Engineer: The target is ribosome-binding factor A from Campylobacter jejuni: MNPSEIKKLRTESILKELIPEALANLDDENLKNLCVVDVECKKGRYDAFVYLDKMFFNVHEQEKILSSLKKASRALQNYCMSEQGWYRCPNFHFKFDDRLEYQNHMDALFEKIKKDKNES

The starting design is a 65-residue minibinder: MTKKERKEKQKQIVYKRLEKVQEYFNEFMEVVKENGGKHPDDIKELLKIMNEIKNIYLKILKRIN

Structure prediction before any mutation:
């Protein structure tokens, strides 16, 4: 693993800890219960994709949260820079984790098993 | 808010998700009791998926320390 990749992975690890702290530090009703699943840096450390767990949020709530996060993004970056002593923080791109197929698959299996219990 | 308090708040967020997974598992096991042994591969697949979700949340919880 080369030095650039090590710095990327370290930045990802740091942001996995700091972004939840930054979110907890905001006094925003819409952003209270967000859970960061993963952070993935792109273009070196220029961009950071932040994947959020969707367990408690329907599609409408997810869209509202993403809009709020766009507005809060600078404040979240400033928190991270202050805590780490960084003069530059990656640009944050928030997404809800695409395990929707994963959960939909689980629900489909459950309904299949439940539906057929009465056919014996 | 102290760093300790922020970490505890983050832990509570993850605990709520683990509780949700547990509730889903409990509901599923009630259905399995009445299933009569049908669809064993689908049951295995669903249990595998639930365990994967649980492990994701456990990894997040460990990270907060």
């Amino acid at each position: 693993m080369n030095p650039s990749e090590i710095k990327k992975l370290r930045t990802e690890s740091i942001l996995k800890e700091l972004i939840p702290e930054a979110l907890a530090n905001l006094d925003d009703e819409n952003l209270k219960n967000l859970c960061v699943v993963d952070v993935e840096c792109k273009k070196g450390r220029y961009d950071a994709f932040v994947y959020l767990d969707k367990m408690f949020f329907n599609v409408h709530e997810q869209e509202k949260i993403l809009s709020s996060l766009k507005k809060a993004s600078r404040a979240l970056q400033n928190y991270c820079m202050s805590e780490q002593g960084w003069y530059r923080c990656p640009n944050f791109h928030f997404k809800f984790d695409d395990r929707l197929e994963y959960q939909n698959h689980m629900d489909a299996l459950f309904e299949k098993i439940k539906k057929d219990k009465n056919e014996s | 808010m102290t760093k300790k308090e922020r970490k505890e708040k983050q832990k509570q967020i993850v605990y709520k998700r683990l509780e949700k997974v547990q509730e889903y598992f409990n509901e599923f096991m009630e259905v399995v009791k009445e299933n009569g042994g049908k669809h064993p591969d689908d049951i295995k697949e669903l249990l595998k998926i639930m365990n994967e979700i649980k492990n994701i949340y456990l990894k997040i919880l460990k990270r907060i320390n």

How does it sit?

Analyst: All structures and binding outcomes here are computed predictions, not measurements. Two binder helices lie against the target. The binder's Tyr24, Phe28, Val31, Leu46 and Ile49 cover a hydrophobic helix face formed by target Met106, Leu109, Phe110 and Ile113. Further along, binder Arg17 and Tyr57 converge on target Asp53.

Engineer: What does Lys16Tyr + Glu45Ser do to the binder?

Analyst: It is expected to hurt badly. Lys16 grazes target Phe56 and Glu45 rests on target Leu109, but the mutant cannot be placed reliably. Those modest contacts don't explain so large a drop.

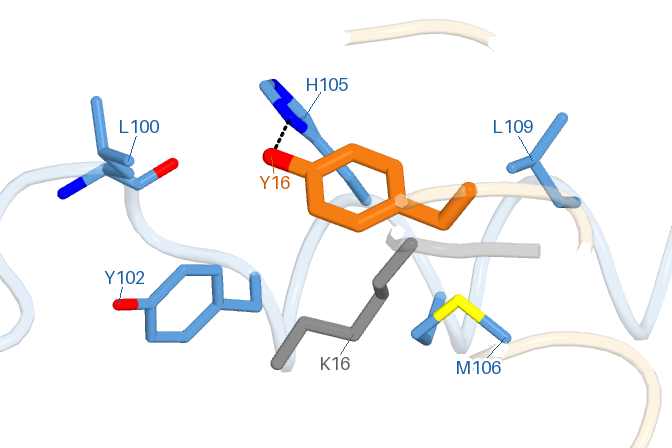
Lys16Tyr is overlaid with the old side chain gray, the new one orange, and target Leu100, Tyr102, His105, Met106 and Leu109 blue. Dashes in these pictures mark polar contacts in a single prediction; some don't hold up in repeat predictions, and the text doesn't count them.

Engineer: And Arg17Met + Tyr57Ala?

Analyst: A far weaker binder is expected, with no dependable placement. Arg17's salt bridge and Tyr57's hydrogen bond both go to target Asp53, and neither replacement can supply them. That probably matters, though the mutations aren't separated.

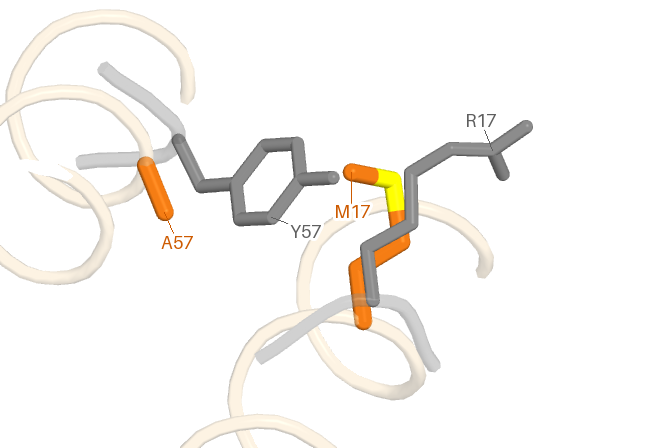
Arg17Met + Tyr57Ala is shown with the binders overlaid.

Engineer: What about Asp42Met + Leu46Trp?

Analyst: This step is expected to help slightly, and it becomes the parent, the design that new mutations build on. Met42 gives up a salt bridge to target Lys112 but still lies against it, Leu109 and Ile113. Trp46 loses target Phe110 and hydrogen-bonds to Met106's backbone. Either mutation could be responsible.

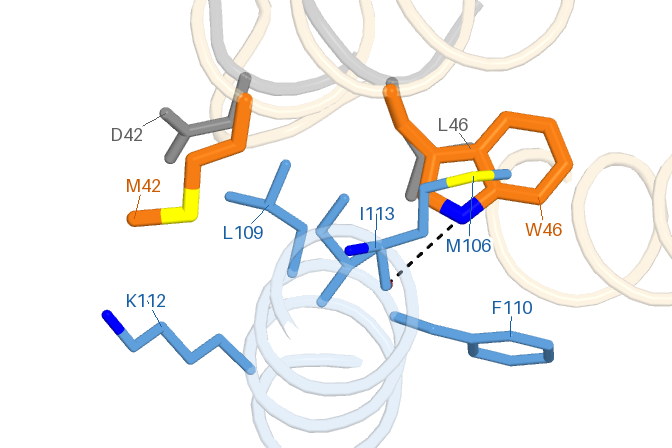
Asp42Met + Leu46Trp appears with target Met106, Leu109, Phe110, Lys112 and Ile113.

Engineer: How does Met42Asp + Arg63Asn compare?

Analyst: Predicted binding is about the same, so the parent stays. Asp42 recovers the bridge to target Lys112, while Asn63 loses arginine's hydrogen bonds to the target backbone at Val36 and Val37. The effects may cancel, or both may be small.

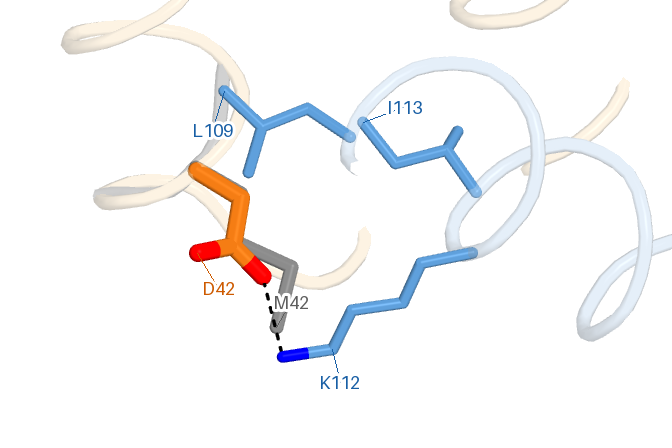
Met42Asp is drawn with target Leu109, Lys112 and Ile113.

Engineer: And Arg6Tyr + Ile60Met?

Analyst: No real change is expected. Tyr6 loses arginine's hydrogen bond to target Tyr79 but rests against Glu21 and Ala24. Met60 covers target Cys35 and Val37 as isoleucine does, suggesting either hydrophobic side chain fits.

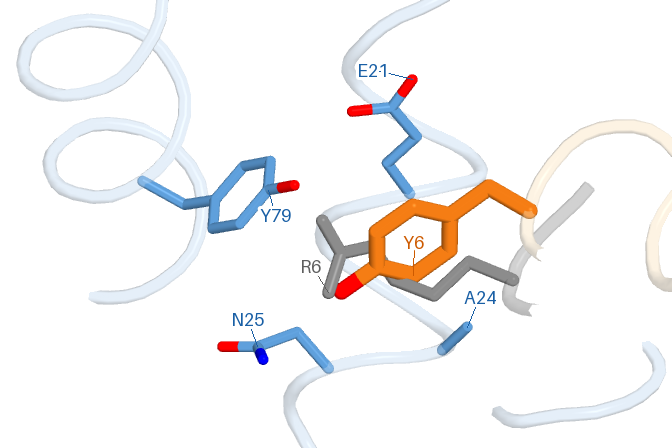
Arg6Tyr appears beside target Glu21, Ala24, Asn25 and Tyr79.

Engineer: What comes of Lys7Arg + Glu27Val, both on the first helix?

Analyst: They are expected to neither help nor hurt. Arg7 keeps the positive charge that pairs with target Glu21, and Val27 touches target Phe110 as glutamate does.

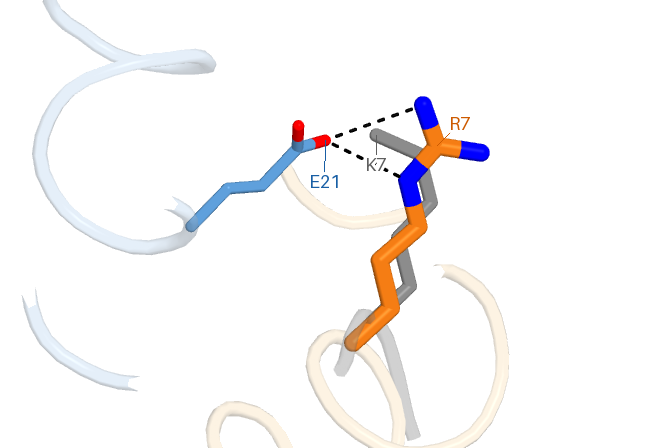
Lys7Arg is shown with target Glu21.

Engineer: And Tyr24His + Trp46Leu?

Analyst: This is expected to be a much weaker binder. In the parent, both residues touch target Met106, and Tyr24 also meets target Phe110 and hydrogen-bonds to Asp107. The mutant's placement is uncertain. Since the starting design accommodates Leu46, the smaller, more polar histidine is the likelier cause.

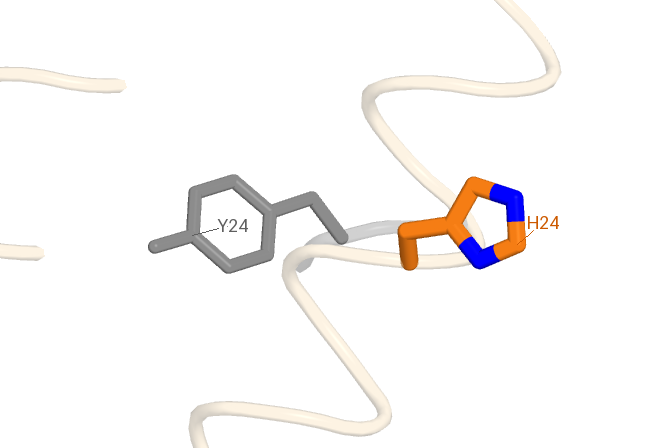
Tyr24His is shown with the binders superimposed.

Engineer: What about Arg17Pro + Trp46Leu?

Analyst: The pair is expected to hurt severely, leaving no trustworthy arrangement. Leucine cannot make Trp46's hydrogen bond, but proline is the stronger suspect. It removes Arg17's links to target Asp53 and the Asn33 backbone and, lacking an amide hydrogen, may disrupt the binder's first helix.

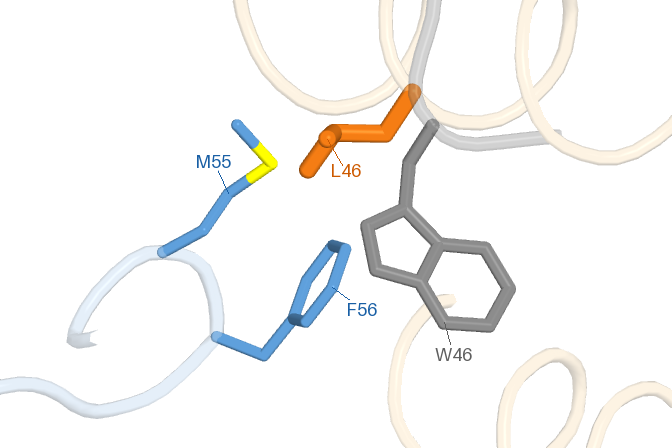
Trp46Leu is overlaid near target Met55 and Phe56.

Engineer: How does Met50Ile + Arg63Lys fare?

Analyst: A weaker binder is expected. Ile50 still touches target Met106, while Lys63 loses arginine's hold on target Lys16, Val36 and Val37. Losing that hold is tolerated in the earlier Asn63 step, so the contacts don't fully explain this.

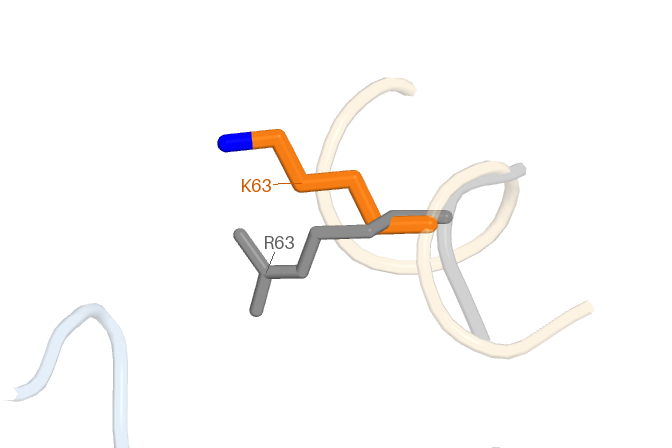
Arg63Lys is shown with the binders overlaid.

Engineer: And Asn35Ser + Arg63Asn?

Analyst: Binding is expected to stay about level. Ser35 drops hydrogen bonds to the target backbone at Ile113 and Asp116, and Asn63 only brushes target Lys16. These polar contacts near the binder's helix ends appear dispensable here.

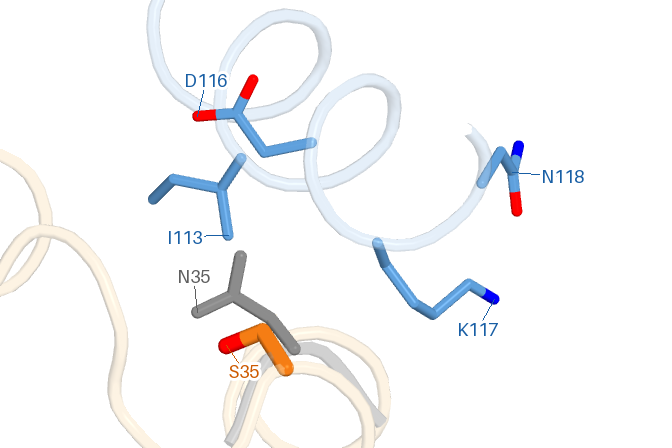
Asn35Ser appears with target Ile113, Asp116, Lys117 and Asn118.

Engineer: What does Glu34Tyr + Ile53Tyr do?

Analyst: Little difference is expected, so the parent remains Asp42Met + Leu46Trp. Tyr34 trades a salt bridge with target Lys117 for a backbone-to-backbone hydrogen bond with Asn118. Tyr53 keeps target Tyr102 and Met106 but loses Met55, so the larger ring finds no new partner.

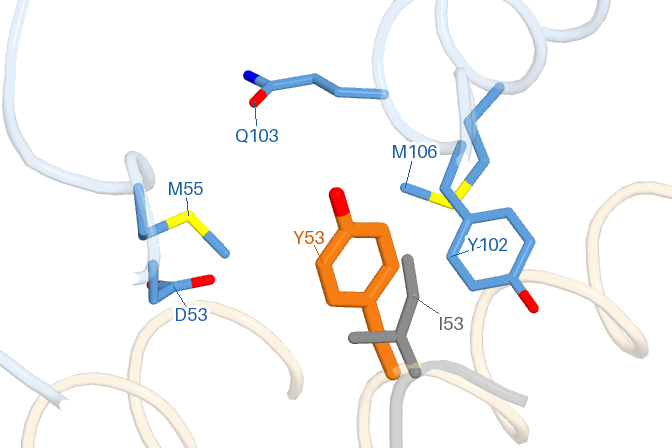
Ile53Tyr is drawn with target Asp53, Met55, Tyr102, Gln103 and Met106.

Engineer: And Phe28Leu + Trp46Leu?

Analyst: This is expected to be a stronger binder, and it becomes the parent. Leu28 keeps target Phe110 but leaves Ile113. Leu46 gives up the backbone hydrogen bond and touches target Phe110 as well as Met106 and Leu109. Two leucines may fit this helix face better than two bulky rings, though neither earns credit alone.

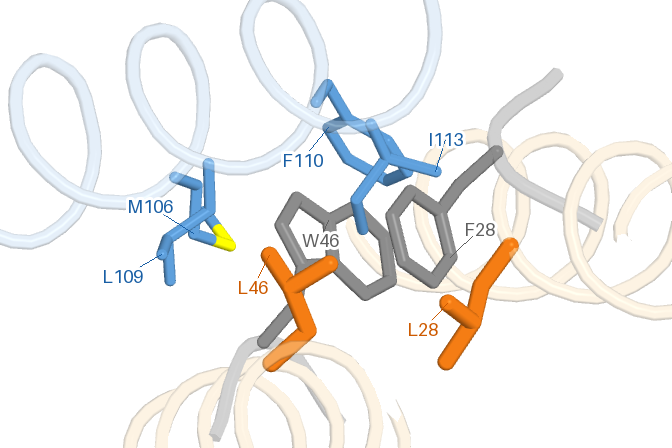
Phe28Leu + Trp46Leu appears with target Met106, Leu109, Phe110 and Ile113.

Engineer: What about Met42Asp + Met50Ile?

Analyst: The step is expected to be neutral and isn't kept. Asp42 restores the salt bridge to target Lys112, while Ile50 loses target Phe110 and only skims Met106. The charge pair may offset looser packing.

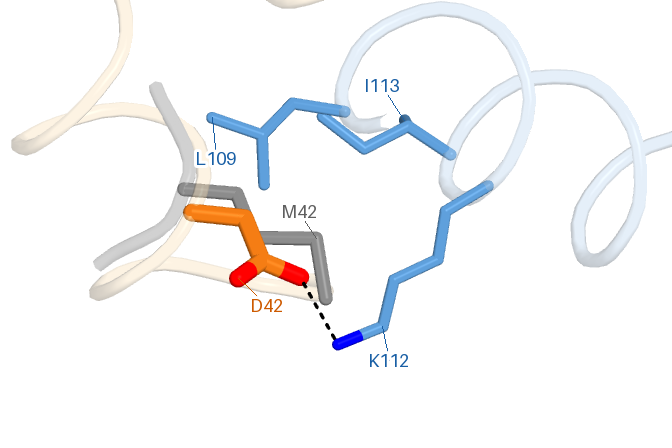
Met42Asp is shown beside target Leu109, Lys112 and Ile113.

Engineer: And Tyr24Trp + Ile53Tyr?

Analyst: These are expected to help, and both carry forward. Trp24 keeps the parent's contacts with target Met55 and Met106 and adds Gln103. Tyr53 shifts from target Tyr102 and Met106 to Met55 and Leu100, hydrogen-bonding to the latter's backbone. The rings may work together around Met55; since the earlier Tyr53 step brings no gain, any benefit from it seems to depend on context.

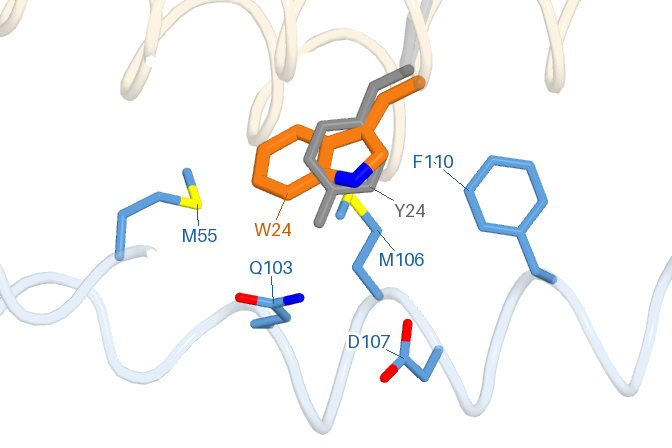
Tyr24Trp is drawn with target Met55, Gln103, Met106, Asp107 and Phe110.

Engineer: How about Lys38Ser + Arg63Gln?

Analyst: It is expected to hurt slightly. In the binder's loop, Ser38 loses lysine's hydrogen bond to the target's Lys117 backbone, and Gln63 loses those to target Val36 and Val37. The shorter side chains probably cannot reach, but which loss matters is unclear.

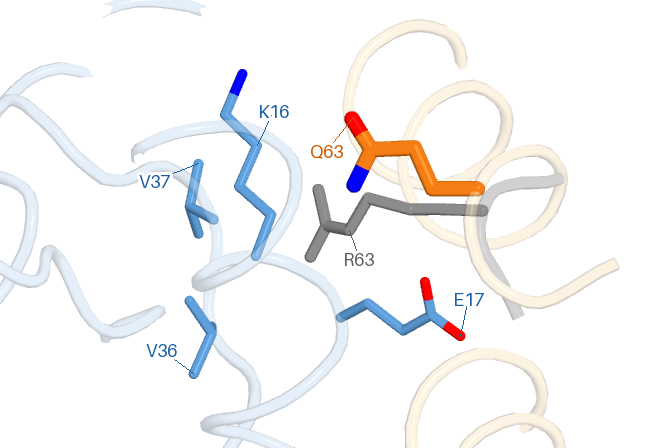
Arg63Gln is overlaid near target Lys16, Glu17, Val36 and Val37.

Engineer: Which design comes out best?

Analyst: The one carrying Tyr24Trp + Phe28Leu + Asp42Met + Ile53Tyr, which has a confidently modelled interface and is expected to be a far stronger binder than the start.

Its sequence is: MTKKERKEKQKQIVYKRLEKVQEWFNELMEVVKENGGKHPDMIKELLKIMNEYKNIYLKILKRIN

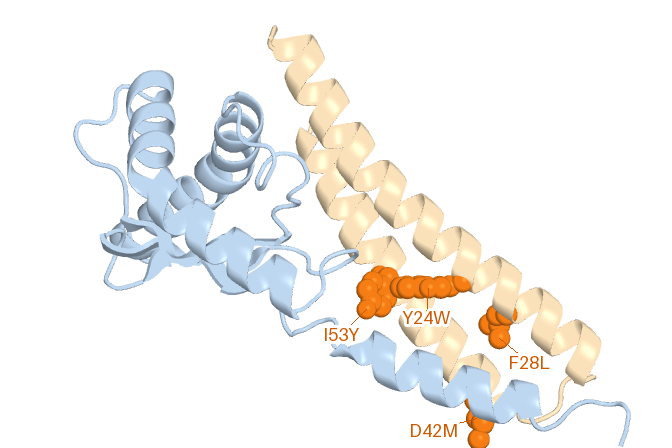
The whole complex shows the target in pale blue, the binder in pale orange and the mutated side chains as orange spheres.

Engineer: So what does this target want from a binder?

Analyst: The predictions favor hydrophobic cover over target Met106, Leu109, Phe110 and Ile113, supplied by binder Leu28, Val31, Leu46 and Met50. They also favor aromatics at binder positions 24 and 53, against target Met55, and keeping binder Arg17 and Tyr57 as polar partners for target Asp53. Binder position 42 seems to accept methionine or aspartate. Replacing binder Arg63 is sometimes tolerated but never accompanies a gain.

With the caution that every mutation comes paired, the predictions argue against stripping target Asp53 of its partners. In the binder, they also disfavor proline at 17, histidine at 24, bulky rings at both 28 and 46, and Lys16Tyr + Glu45Ser.